Q: What is the target, and where does the binder sit?

A: It is a nuclear transport factor 2 family protein from Nitrobacteraceae. The binder, a nanobody, is modelled against a site formed by helices, strands and their connecting loops.

Q: The target sequence is MTENIRALFDRWERVWHEGRFDLIPDCVGSHYIRHDERGDRTVTRDEYAAELHTVHQDRPGIRVVVYDHSFSTDRAWFRFAFVWPDPTTGEKRSRAGMQSYRIEGGKLAETWITMLNLGTAWADEPQISWTRRKT

The starting nanobody is QVQLQESGGGLVQAGGSLRLSCAASGSINPNNYMGWYRQAPGKQRELLASINGFGTTKYADSVKDRFTISRDNAKNTVYLQINSLKPEDTAVYYCNSFFHFKLDDSDDYWGQGTQVTVSS

Predicted structure:
Amino acid sequence: MTENIRALFDRWERVWHEGRFDLIPDCVGSHYIRHDERGDRTVTRDEYAAELHTVHQDRPGIRVVVYDHSFSTDRAWFRFAFVWPDPTTGEKRSRAGMQSYRIEGGKLAETWITMLNLGTAWADEPQISWTRRKT
Amino acid sequence: QVQLQESGGGLVQAGGSLRLSCAASGSINPNNYMGWYRQAPGKQRELLASINGFGTTKYADSVKDRFTISRDNAKNTVYLQINSLKPEDTAVYYCNSFFHFKLDDSDDYWGQGTQVTVSS
């Protein structure tokens, strides 16, 4: 069970960091419930794919850096930061946060995300990848 | 960055209709939601409807069968058709633009509002 979640987030990392948007159907359920500071919403897979495309267009070089994670049967928890160069100035921007997911049918079904203010970062070393800690 | 200008408000008799417009200066991001809110005196601002550039809409239950949101991407403009108006619809109507994947304050904009007054 944990191996299925690792495979899911390995694919999700490739979507984010390698531009493998072709993998989105293997990562995201047909509908995806999102809970964040703007409130609750449900998006279709296609709507969310378009959102991710826009995120990368507007902020080229954006990365999701993971510092810690925990997996259980149908849940995943991450301590992370968004990191991107400012599109106008090139200045490094970041926002630290925490995110959890509910997994259903091997795909992302629901997520809760909270972030600290712009300019925040975790001080410790990040993981090798989203699913792999440094030894 | 993006500036929003509402228009189309005014005085209308109960049972009447108005079409509110919200023109955006700047590029419309297809994933930005454009939304309409209203605020009556002494009340909290309430979300009425939202739409993105792909046509995905959301409505408050209170207005769902009387109000229609639409978007003209060529004009960078979002409309709210408000039908069967009642005196309780009297409020200032605000347009906003937001991207749900918020990373910084540049993802959120508000207009100054347009008054709708419904007389009996």

How are substitutions judged?

A: Every structure is predicted, and every effect rests on a computed assessment of the interface, not a measurement. A substitution is carried forward only if it beats the baseline, the best design so far. Numbering is sequential, not by an antibody scheme.

Q: The first round is H100P, in CDR3. What happens?

A: Predicted affinity increases, and Pro100 joins the baseline. His100 touches the target's Arg38 and hydrogen-bonds to its Arg41, whereas proline lies against its Glu51. The binder's Tyr33 and Phe98 now meet Arg41, so proline may help by reshaping the loop.

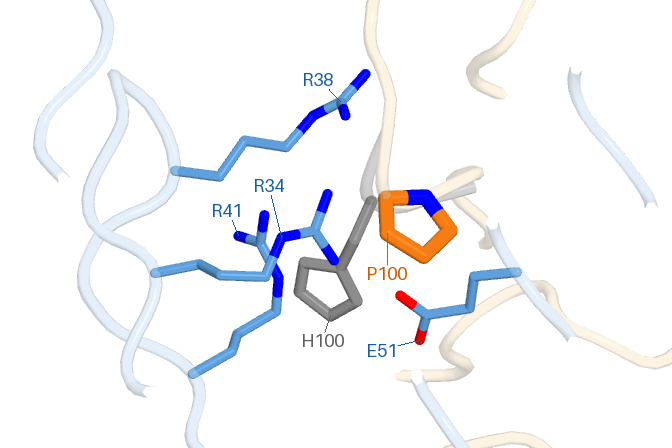
H100P, with the old side chain gray, the new one orange, and target Arg34, Arg38, Arg41 and Glu51 blue. Throughout, dashed lines are the polar contacts of just the one model drawn; the discussion ignores those that don't recur across predictions.

Q: What about F54K, in CDR2?

A: It is predicted to bind worse. Phenylalanine rests on the target's helix at Glu47 and Ala50, while lysine finds no lasting partner despite the nearby acid. Covering this surface seems more useful than offering a charge.

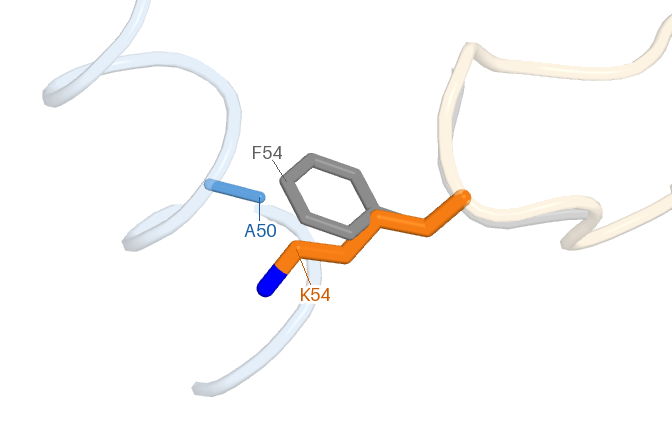
F54K beside target Ala50, with the old binder overlaid on the new pose.

Q: And D104E, in CDR3?

A: It scores level with the baseline, so aspartate stays. Both acids touch target Leu118. Glutamate adds a salt bridge to target Arg59 and contact with Trp84, but also approaches the negative Asp86, which may cancel the gain.

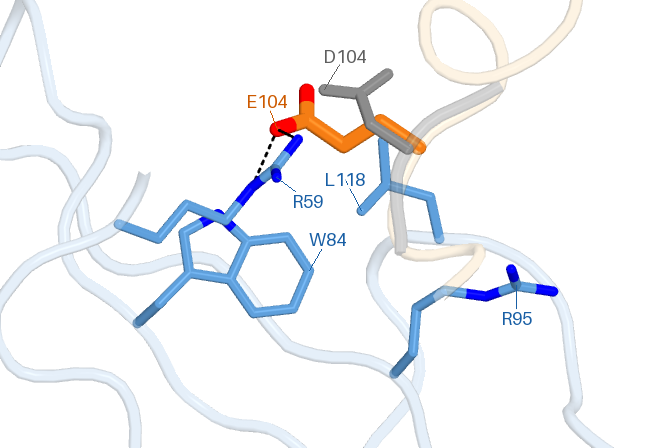
D104E among target Arg59, Trp84, Arg95 and Leu118.

Q: What does F98L do, earlier in that loop?

A: Predicted affinity is essentially unchanged. Leucine keeps the contact with target Arg38 and gives up Arg41, suggesting that an aromatic ring is dispensable here.

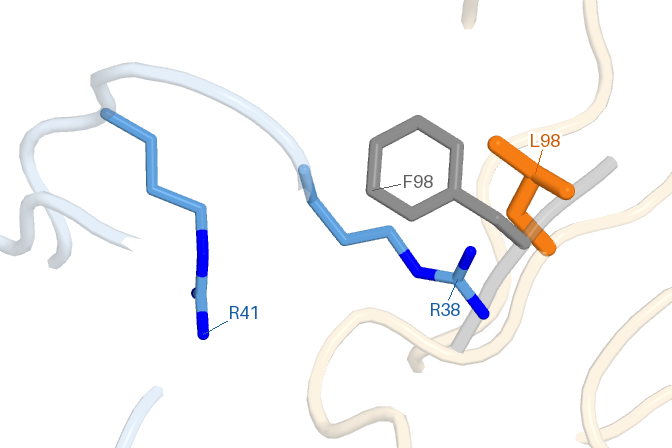
F98L with target Arg38 and Arg41.

Q: How does K58N fare, in CDR2?

A: It is computed to be favorable and is kept. Lysine forms a salt bridge with target Asp40; asparagine instead lies against Arg41 and hydrogen-bonds to the backbone of Thr42. The shorter side chain may fit this target strand better. Binder Tyr33 also gains a hydrogen bond to target Glu51.

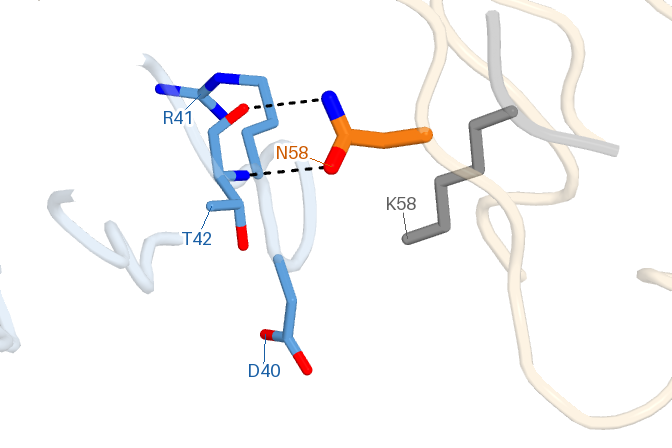
K58N alongside target Asp40, Arg41 and Thr42.

Q: And N52K, in the same loop?

A: The modelled interaction gets weaker. Asparagine hydrogen-bonds to target Glu47, while lysine reaches that residue's backbone and pairs with target Glu51. Binder Tyr33 loses its bond to Glu51, and binder Phe54 its contact with Glu47, so the new salt bridge may cost more than it supplies.

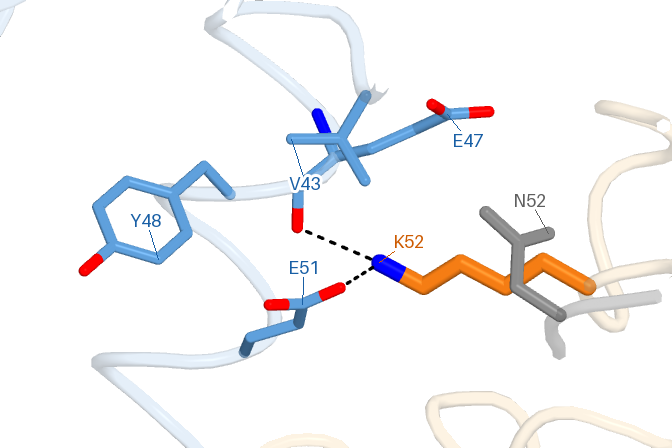
N52K near target Val43, Glu47, Tyr48 and Glu51.

Q: What comes of D108E, in CDR3?

A: It scores about the same as the baseline and is set aside. Either acid forms a salt bridge with target Arg38, and the extra length appears tolerated in this design.

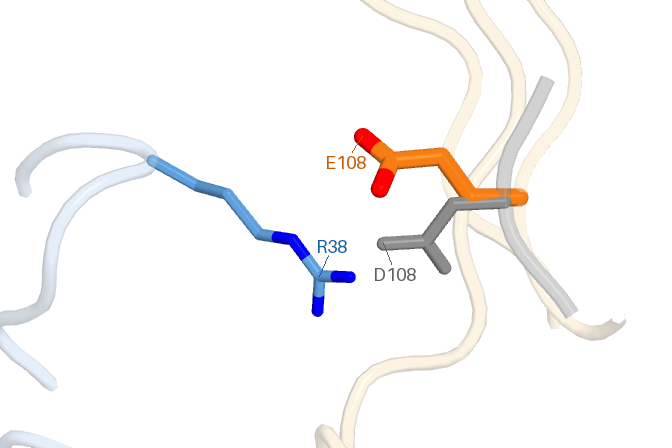
D108E with target Arg38.

Q: What about F101W, in the middle of CDR3?

A: Predicted affinity decreases sharply. Phenylalanine nestles among target Trp16, Tyr48, Glu51, Leu52 and Val55. Tryptophan keeps these, reaches target Phe82 and hydrogen-bonds to Glu51. However, binder Tyr33 loses its bond to Glu51, and binder Pro100 its backbone bond to target Arg34. The larger ring may displace its neighbors.

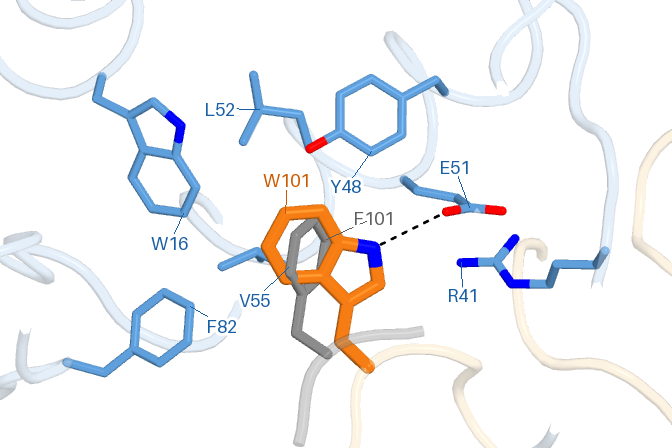
F101W amid target Trp16, Tyr48, Glu51, Leu52, Val55 and Phe82.

Q: And next door, K102V?

A: It is computed to be neutral, so lysine remains. Valine gives up the salt bridge to target Glu37 and contact with Arg95, but still touches Glu37, Arg38 and Met115. Removing a positive charge from beside these target arginines may compensate.

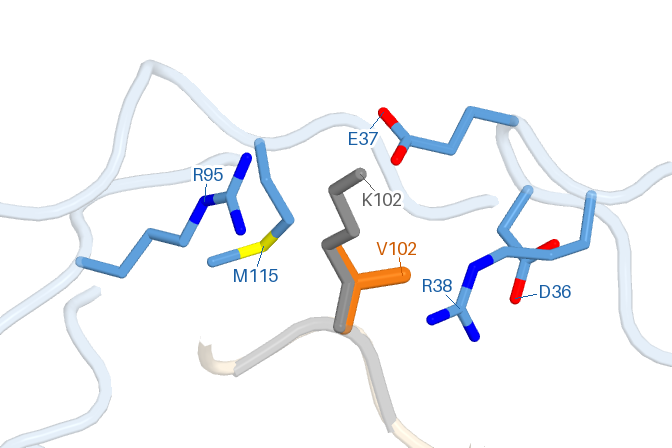
K102V with target Glu37, Arg38, Arg95 and Met115.

Q: What does D104E do now that the baseline carries Asn58?

A: It is predicted to bind better and is carried forward. Glutamate retains aspartate's salt bridge to target Arg93, adds contact with Trp84 and Leu118, and hydrogen-bonds to Trp84, though target Asp86 is close. Neither the Arg93 pairing nor that hydrogen bond appears in the earlier attempt, which may explain the difference.

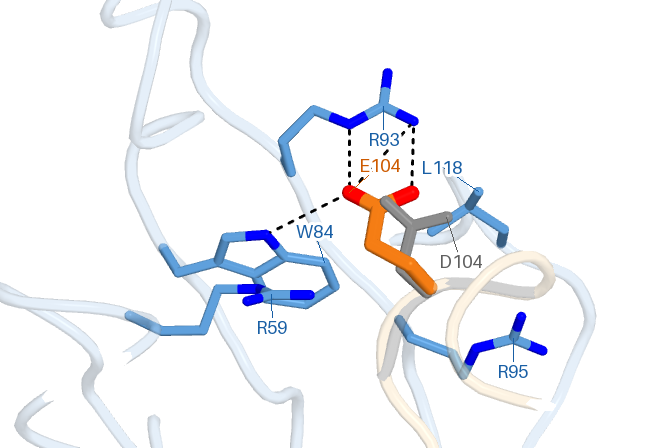
D104E among target Arg59, Trp84, Arg93 and Leu118.

Q: How does K102G compare with that baseline?

A: It scores below it. Glycine makes a backbone hydrogen bond to target Arg95 but loses all of lysine's side-chain contacts, and binder Phe99, Pro100 and Leu103 lose backbone bonds to the target. Since valine is tolerated earlier, bulk or backbone restraint probably matters more than charge.

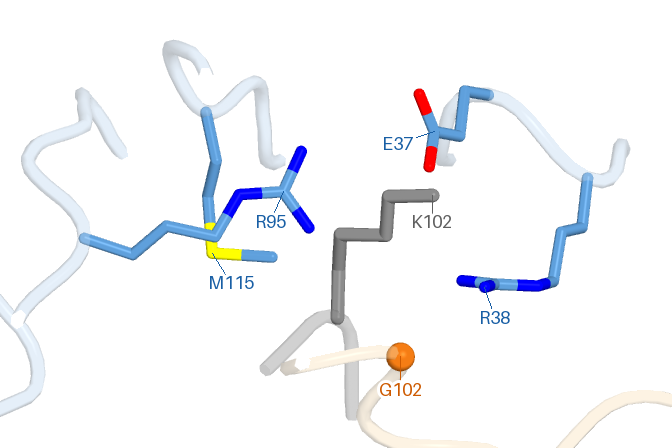
K102G with target Glu37, Arg38, Arg95 and Met115.

Q: And D108E, with Glu104 now in place?

A: It is computed to be strongly unfavorable. The salt bridge to target Arg38 survives, while binder Pro100 loses its bond to target Arg34 and binder Lys102 leaves target Met115. These shifts do not readily explain so large a drop from a previously neutral substitution.

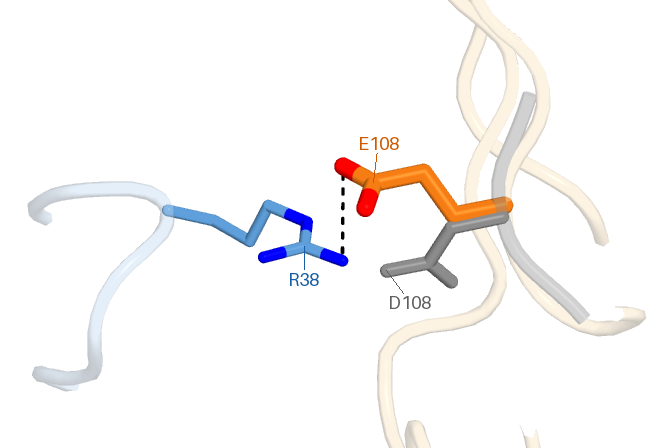
D108E beside target Arg38.

Q: What happens with P100G?

A: Predicted affinity decreases. Glycine preserves the backbone bond to target Arg34 but loses proline's contact with Glu51. Its flexibility may also loosen a loop that proline holds in shape.

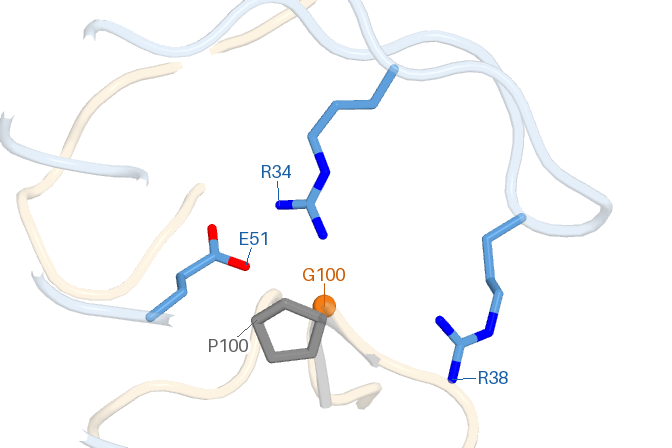
P100G near target Arg34, Arg38 and Glu51.

Q: What about T56S, in CDR2?

A: The modelled interaction holds steady. Both side chains hydrogen-bond to target Glu47, so threonine's methyl group seems to add little.

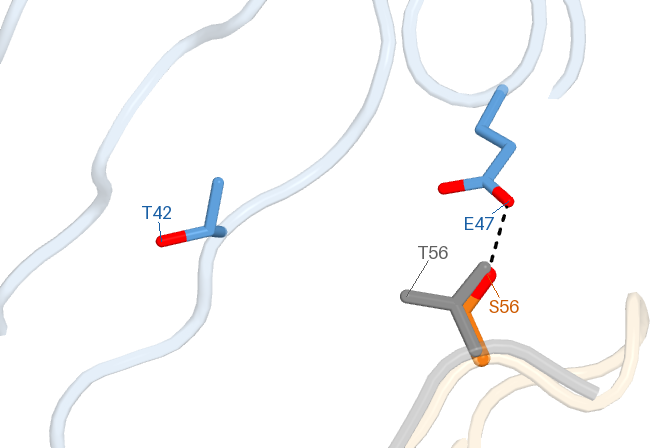
T56S with target Thr42 and Glu47.

Q: And N31T, in CDR1?

A: It is predicted to bind about equally well. Threonine still touches target Thr54, and a new contact with Glu51 may offset the loss of asparagine's hydrogen bond to Thr54.

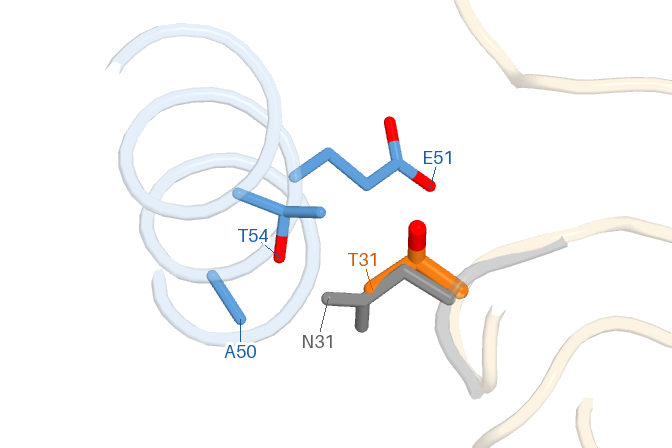
N31T beside target Ala50, Glu51 and Thr54.

Q: How does the neighboring P30I fare?

A: It is computed to be unfavorable. Neither residue holds a contact with the target, so the effect is probably indirect, through CDR1's shape. Binder Asn31 shifts its packing from target Thr54 to Ala50 and Glu51, while binder Tyr33 and Tyr37 lose hydrogen bonds to the target.

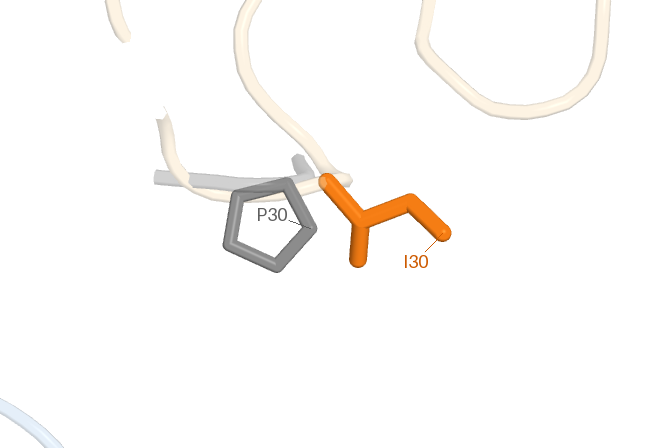
P30I, with no target residue near enough to draw.

Q: What does T57A do, in CDR2?

A: Predicted affinity stays about the same. Neither side chain engages the target. The bond from binder Tyr37 to the backbone of target Arg38 disappears here too, apparently at little cost.

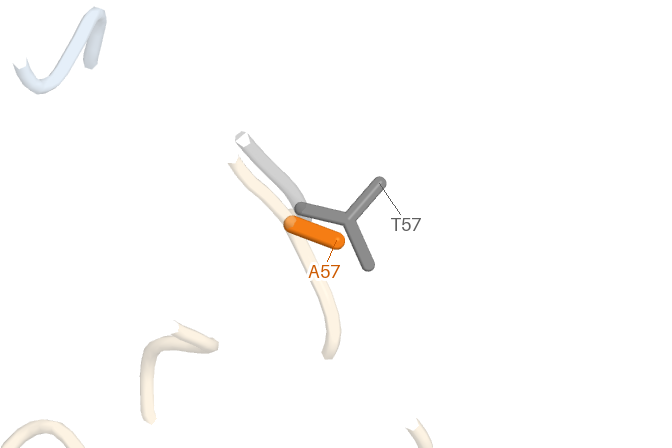
T57A, with no target residue within drawing range.

Q: And Y33K, in CDR1?

A: The modelled interaction gets much weaker. Tyrosine lies against target Arg41 and Glu51 and hydrogen-bonds to the latter, whereas lysine holds neither. The binder's framework residues Tyr37 and Leu47 also lose contacts. A neutral ring with a hydroxyl probably suits these oppositely charged partners better than a flexible cation does.

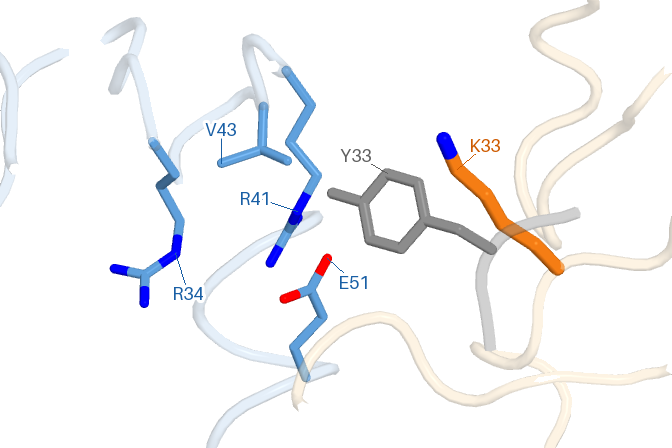
Y33K with target Arg34, Arg41, Val43 and Glu51.

Q: Which design comes out best overall?

A: The one carrying H100P, K58N and D104E. It scores far above the start, and its interface is predicted with confidence.

Its sequence is QVQLQESGGGLVQAGGSLRLSCAASGSINPNNYMGWYRQAPGKQRELLASINGFGTTNYADSVKDRFTISRDNAKNTVYLQINSLKPEDTAVYYCNSFFPFKLEDSDDYWGQGTQVTVSS

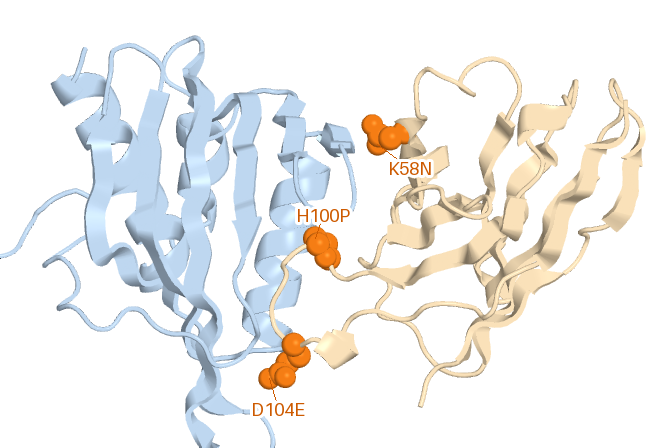
The final complex, with the target pale blue, the binder pale orange and the substituted side chains as orange spheres.

Q: So what does this target want from a binder?

A: The predictions favor a CDR3 that combines hydrophobic fit with acids facing arginines. Binder Phe101 sits among target Trp16, Tyr48, Leu52 and Val55, and binder Leu103 meets target Ile62, Phe82 and Trp84. The binder's Glu104, Asp105, Asp107 and Asp108 pair with the target's Arg93, Arg95, Arg59 and Arg38, respectively, though binder positions 103, 105 and 107 are never varied. Proline is preferred at 100, and 102 appears to need a side chain but not necessarily a charge.

Elsewhere on the binder, they favor Pro30, aromatic rings at 33 and 54, asparagines at 52 and 58, and either serine or threonine at 56. Positions 31, 57 and 98 tolerate the alternatives tried.

They disfavor lysine at 33, 52 or 54 despite the target's acidic helix, glycine at 100 or 102, tryptophan at 101, and glutamate at 108 once Glu104 is present. Added contacts alone do not ensure higher predicted affinity, and a neutral substitution deserves another look whenever the baseline changes.